# Tuning a minibinder for a CUB domain

A phenylalanine sits on a loop of a CUB domain from human CUB and sushi domain-containing protein 3, offering its ring to a binding partner. The surrounding site is all loops, mixing nonpolar and acidic side chains. Our starting binder is a 70-residue protein with three helices.

Target sequence: CGGTLKGLNGTIESPGFPYGYPNGANCTWVIIAEERNRIQIVFQSFALEEEYDYLSLYDGHPHPTNFRTRLTGFHLPPPVTSTKSVFSLRLTSDFAVSAHGFKVYYEEL

Starting binder: SPALSPEEMRIMRELQSLLAMFRAAAAGDKESMRRVAEMERQSGMSASSMEAKLEGKLRLLERKMERANQ

The two are predicted to dock like this:
Amino acid sequence: CGGTLKGLNGTIESPGFPYGYPNGANCTWVIIAEERNRIQIVFQSFALEEEYDYLSLYDGHPHPTNFRTRLTGFHLPPPVTSTKSVFSLRLTSDFAVSAHGFKVYYEEL
Amino acid sequence: SPALSPEEMRIMRELQSLLAMFRAAAAGDKESMRRVAEMERQSGMSASSMEAKLEGKLRLLERKMERANQ
């Protein structure tokens, strides 16, 4: 699960969406735009088990210094725009019980 | 805060079912023991640690439901 994504736009879905993501997931997506451009993500659907499963967002590659926020729960997050030409998402889930997951549209600006 | 969503209610029911399975395994049910052992292998956690965490997850949802009913 996960991978490097290039292109002007696209969609990322958690594995198993919308029927549930796998337990013990550790998936990383790295979105790479042209160096002068930024990346916007817009959530189309979002449900992760509150306080136990997270989608971590990184402005840049998925290194701790680029960490921006982490998302969980059953409310649709607002759009997020990067300051860099790379933006990363990381899904982590624990050993049991999942929600339907997420679907996000990304676009190079 | 709203009451639990249908998805949260499904999760609550799934947690209750998993806890019942862990308790059946502790009582000697062979199928439950096999399933718990597989979960131990995949997670690297002991059965008692997994059961405790599942109980914590259920309590979280129960508190959320109690708050919404006030």

That phenylalanine is the target's F95. Each variant below makes one or more swaps in the incumbent, the best binder design so far, and is compared with it. All structures and binding effects are computed, and only experiments could confirm them.

Variant 1. What happens when R10W+K64Y trades two positive charges for aromatic rings? Result: predicted affinity decreases. In the starting binder, R10 on helix 1 hydrogen-bonds to the backbone of target S98, and K64 on helix 3 forms a salt bridge with target E50. The variant cannot be placed reliably on the target, so its contacts are unknown. Tyrosine cannot supply that salt bridge, but either swap could be responsible.

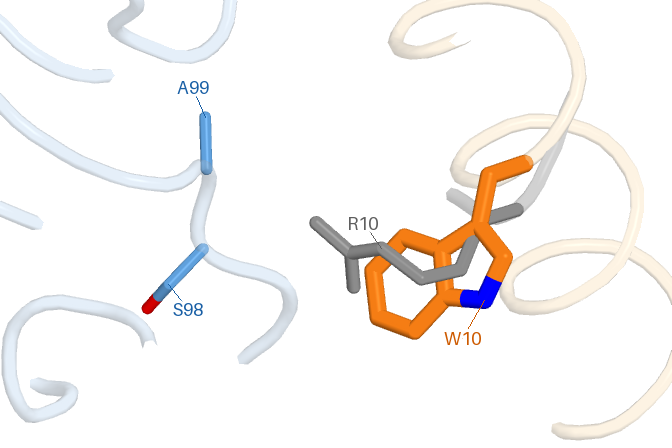
R10W beside target S98 and A99, with the old side chain gray, the new one orange and target residues blue. Dashes in these pictures mark polar contacts in a single prediction; the text goes by what most predictions agree on, which may be fewer bonds.

Variant 2. How does K57N, a shorter, neutral side chain on helix 3, fare? Result: it is computed to be unfavorable. Binder K57 lies against target E49 and Y52 and forms salt bridges with E49 and D94. Asparagine's position is uncertain, but it probably lacks the charge and reach to engage both acids.

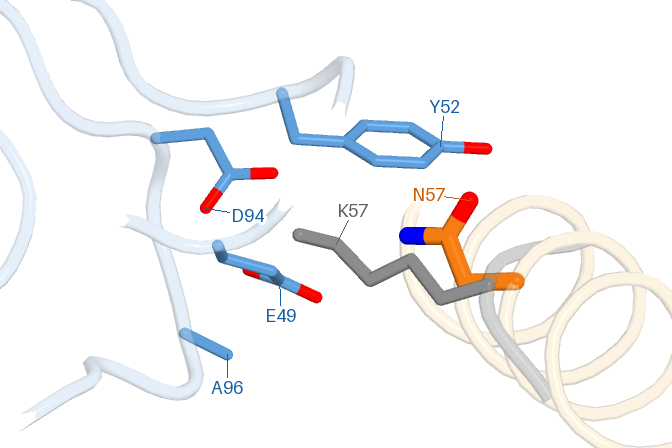
K57N overlaid on the earlier design's pose, with target E49, Y52, D94 and A96.

Variant 3. What about another helix 3 lysine, with K53I? Result: predicted binding is essentially unchanged, and the starting design remains the incumbent. Binder K53 rests against target Y52 and F95 without a salt bridge. No dependable pose emerges for the variant, but the tie suggests that charge matters little here.

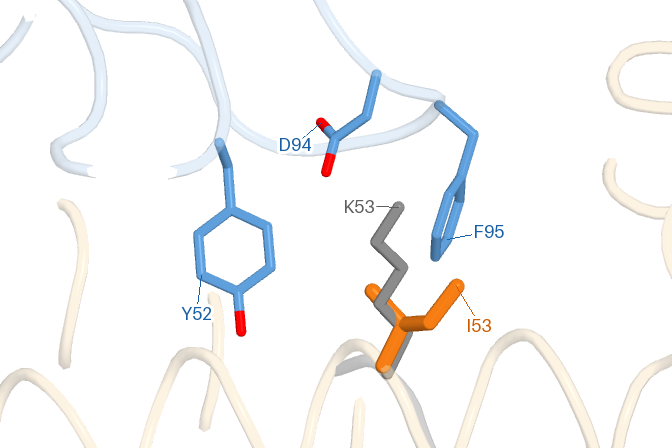
K53I with target Y52, D94 and F95.

Variant 4. Does removing a hydroxyl from helix 2 with S43A matter? Result: a predicted gain, making this the new incumbent. Serine only grazes target F95, whereas alanine settles against it, plausibly because a small nonpolar group suits the ring better. Elsewhere, binder L60 picks up a contact with target E50.

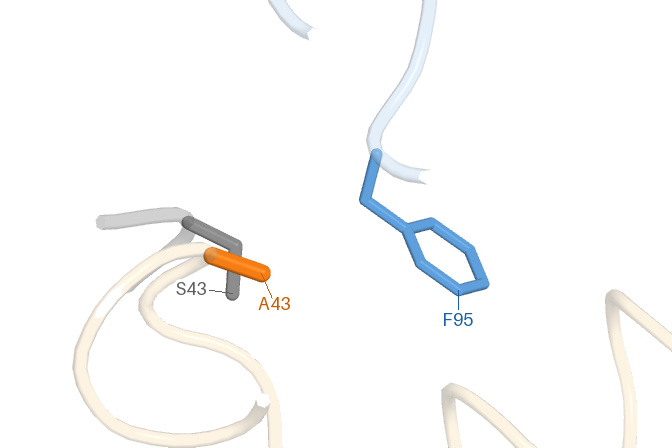
S43A next to target F95.

Variant 5. What does a charge reversal on helix 1, E8K, do? Result: it is predicted to diminish binding sharply. Binder E8 touches target F74 and sits near the like-charged E50, so lysine looks attractive on paper. The variant has no trustworthy bound model, and the old contacts do not explain the loss.

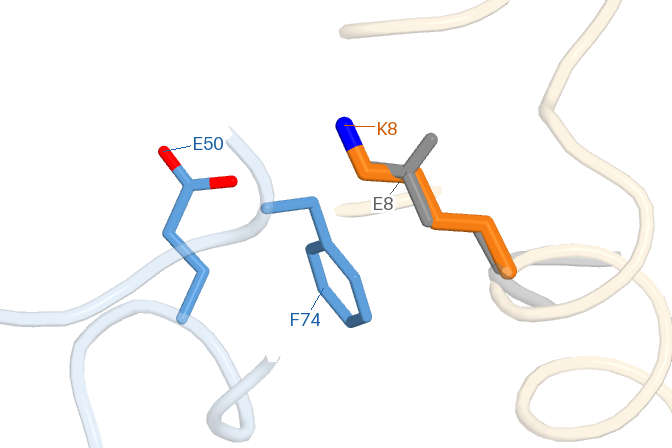
E8K with target E50 and F74.

Variant 6. How does the binder respond to E8I+M50R? Result: a large predicted loss. Binder E8 meets target F74, while binder M50, on helix 3, lies against target F95. The new arrangement is unresolved. A charged arginine may sit badly among the nonpolar groups around that ring, though its effect cannot be separated from that of E8I.

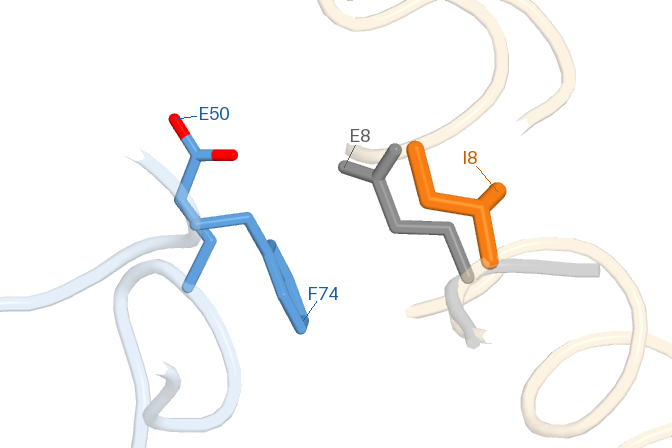
E8I superimposed on the earlier design's pose, with target E50 and F74.

Variant 7. What comes of M50I+K53G, both on helix 3? Result: this is a poorer predicted binder. Both original side chains touch target F95, and K53 also touches target Y52. The new contacts are uncertain, but glycine removes a side chain and tends to loosen helices, while branched isoleucine is less adaptable than methionine. Either could contribute.

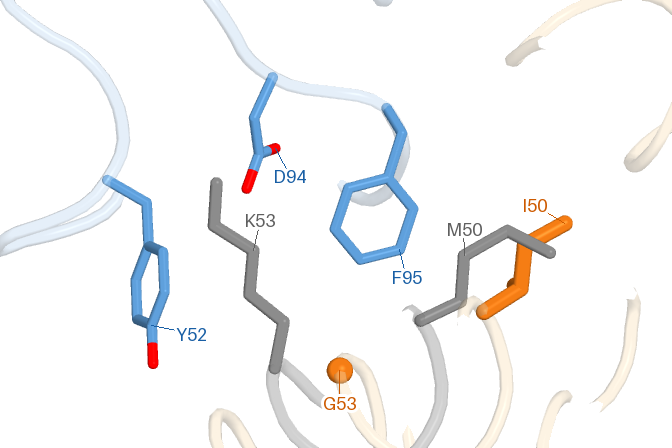
M50I+K53G with target Y52, D94 and F95.

Variant 8. Does shifting a side-chain branch on helix 1 with L15I make a difference? Result: predicted affinity holds about level, so the swap is not kept. Leucine and isoleucine both rest against target V97, consistent with one nonpolar contact replacing another.

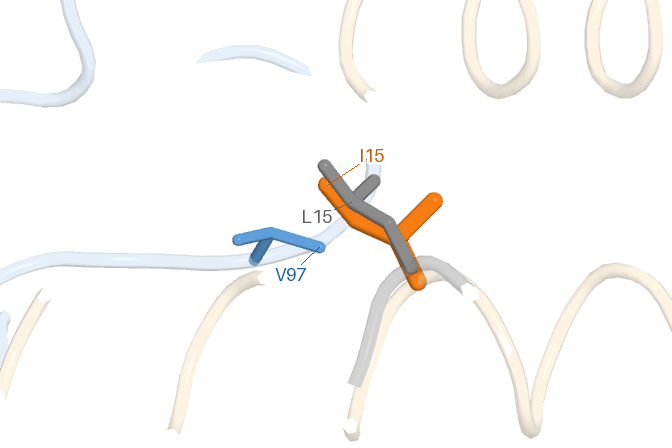
L15I beside target V97.

Variant 9. What does a bigger nonpolar group on helix 2, A43I, bring? Result: predicted affinity decreases. Binder A43 already sits against target F95, and the isoleucine variant cannot be positioned with confidence. Since alanine also beats serine, the position seems to favor something both small and nonpolar.

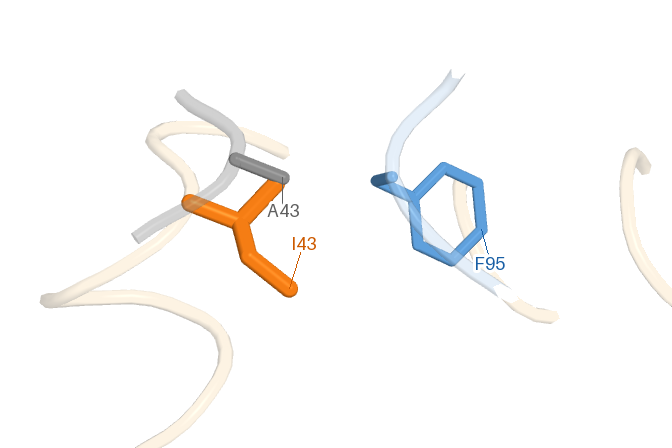
A43I beside target F95.

Variant 10. How does an aromatic ring on helix 1, L15W, compare? Result: it is computed to be strongly unfavorable. Binder L15 contacts target V97, as isoleucine does in variant 8. Tryptophan may simply be too bulky for that space, although there is no reliable pose to confirm a clash.

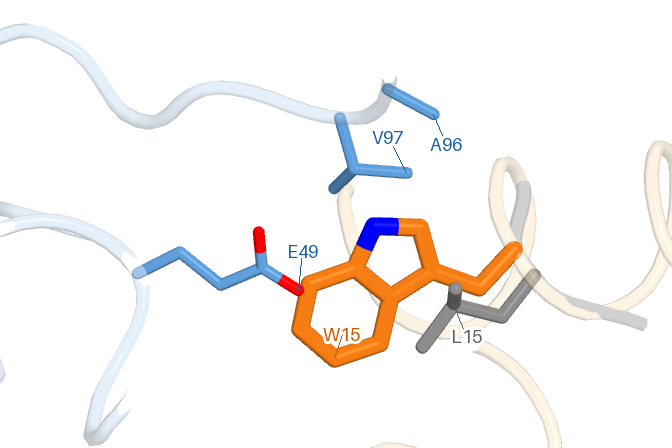
L15W overlaid on the earlier design's pose, with target E49, A96 and V97.

Variant 11. What follows from F22H+K53T, on helices 1 and 3? Result: the pair is predicted to boost binding and joins A43 in the incumbent. Binder T53 keeps the lysine's contacts with target Y52 and F95, and neither residue at binder position 22 steadily touches the target. These contacts leave the gain unexplained, and neither swap can claim it alone.

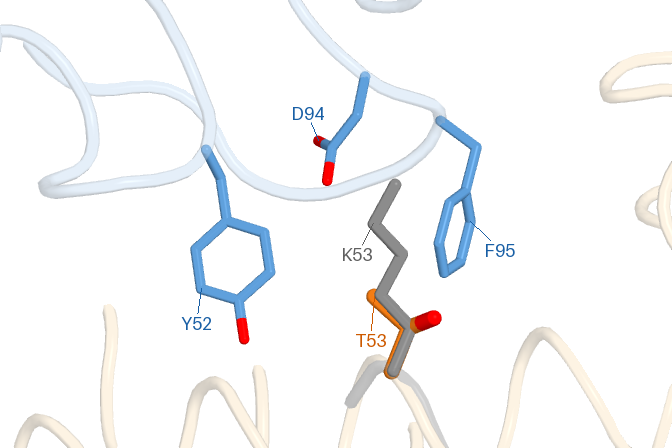
K53T with target Y52, D94 and F95.

Variant 12. What if E7I+K57V replaces two charged side chains with branched nonpolar ones? Result: predicted affinity decreases steeply. Binder E7, on helix 1, touches target F74, A99 and H100, hydrogen-bonding to both the backbone and side chain of H100. Alongside its salt bridges, binder K57 in this incumbent hydrogen-bonds to the backbone of target A96 and, through its own backbone, to target Y52. The variant's placement is unclear, but neither new side chain can form hydrogen bonds or salt bridges, a likely source of the loss.

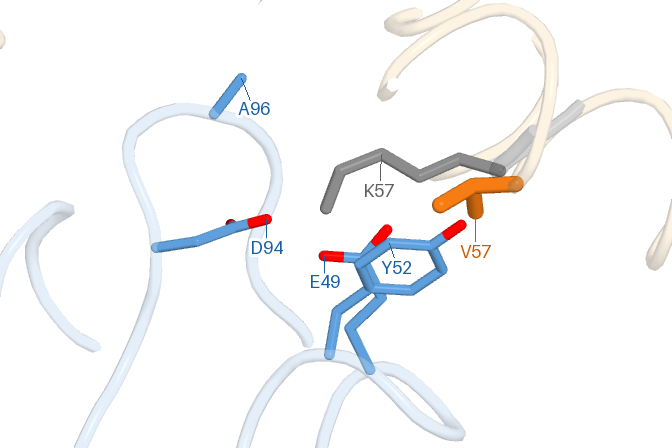
K57V laid over the earlier design's pose, with target E49, Y52, D94 and A96.

Variant 13. And K57I by itself? Result: a much poorer predicted binder, with no well-defined pose. With binder E7 intact, changing K57 is enough for a large loss. Asparagine and isoleucine both fall short here, suggesting that target E49 and D94 call for a long, positively charged partner.

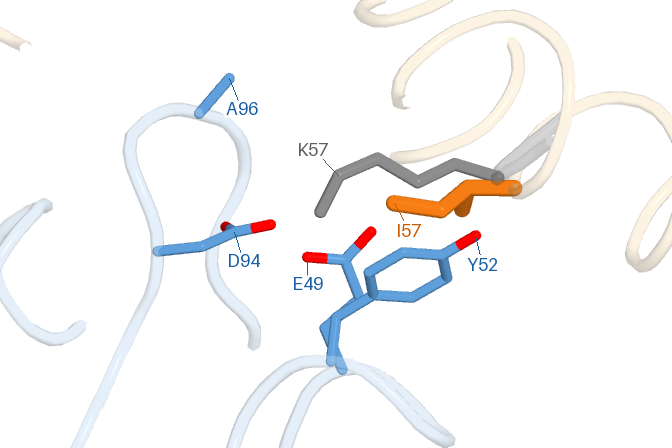
K57I superimposed on the earlier design's pose, with target E49, Y52, D94 and A96.

Variant 14. How does L15I fare in a binder carrying H22 and T53? Result: it is computed to be favorable and enters the incumbent. Leucine sits against target V97, while isoleucine only brushes V97 and E49, so the contacts offer no clear reason. The same swap is neutral in variant 8, suggesting that its effect depends on the rest of the sequence.

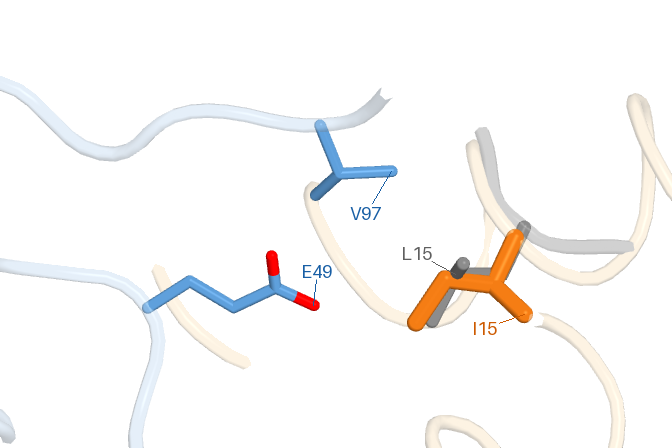
L15I with target E49 and V97.

Variant 15. What happens when E7R+E8I replaces two neighboring glutamates on helix 1? Result: the pair is predicted to diminish binding greatly. Both glutamates touch target F74, and E7 also hydrogen-bonds to target H100. The new contacts cannot be assigned. Arginine probably cannot take over glutamate's role as a hydrogen-bond acceptor, but E8I may contribute too.

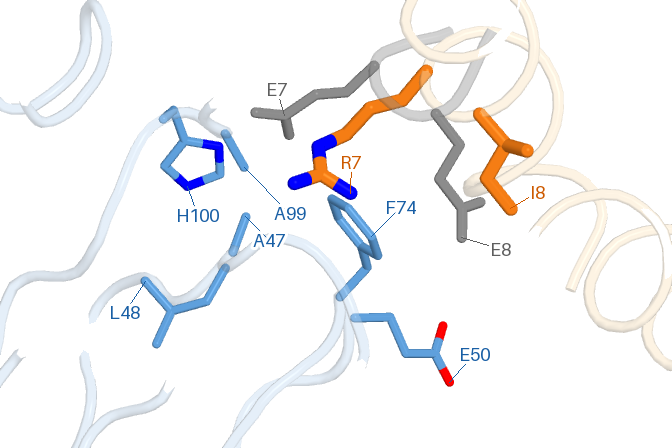
E7R+E8I overlaid on the earlier design's pose, with target A47, L48, E50, F74, A99 and H100.

Variant 16. Where does E8V+M39L, on helices 1 and 2, land? Result: a large predicted loss. Binder V8 still touches target F74 and removes the like charge near target E50, but L39 loses methionine's contact with target F95, and binder E7 slips off F74. Binder I15 and K64 gain packing against target V97 and E50, respectively. Thinner coverage of the two rings may outweigh those additions, though neither swap is tested alone.

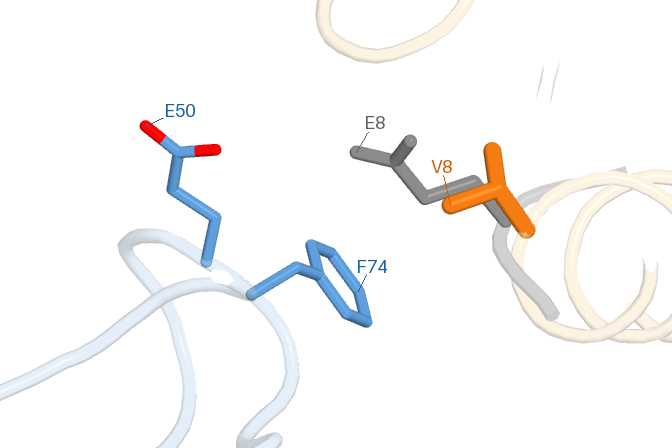
E8V with target E50 and F74.

The best design overall is variant 14, which carries L15I+F22H+S43A+K53T and is a far better predicted binder than the start.

Final binder: SPALSPEEMRIMREIQSLLAMHRAAAAGDKESMRRVAEMERQAGMSASSMEATLEGKLRLLERKMERANQ

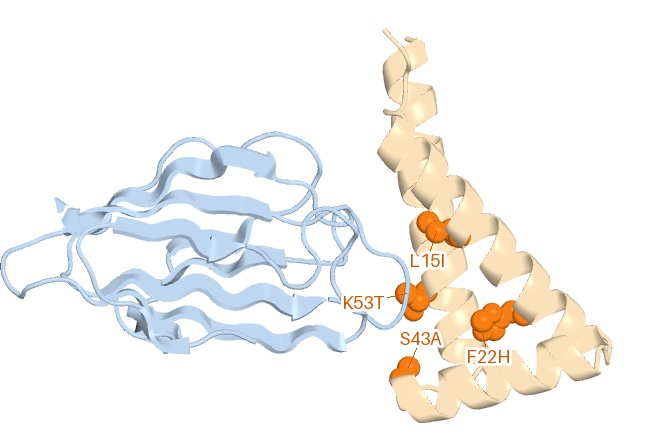
The final complex, with the target pale blue, the binder pale orange and side chains that differ from the start as orange spheres.

The predictions favor a binder that surrounds target F95 with a mostly nonpolar pocket, here built from M39, A43, M45, M50, T53 and L54. Position 43 does best small and nonpolar, while position 53 needs no charge. At the target's acidic patch, they favor lysine at binder position 57, pairing with E49 and D94. Nearby, binder L60 rests against target E50 and E51, and binder K64 forms a salt bridge with E50.

On helix 1, the favored design keeps E7 hydrogen-bonded to target H100, I11 against target F74, V97 and A99, and E14 against V97, with a medium-sized aliphatic residue at position 15. Binder E8 is worth keeping despite its acidic neighbor, since every variant that replaces it is predicted to bind far worse, although only E8K isolates the position. The predictions also argue against extra bulk at 15 or 43 and neutral residues at 57. More tentatively, because the evidence comes from paired swaps, they argue against replacing E7, M39 or M50.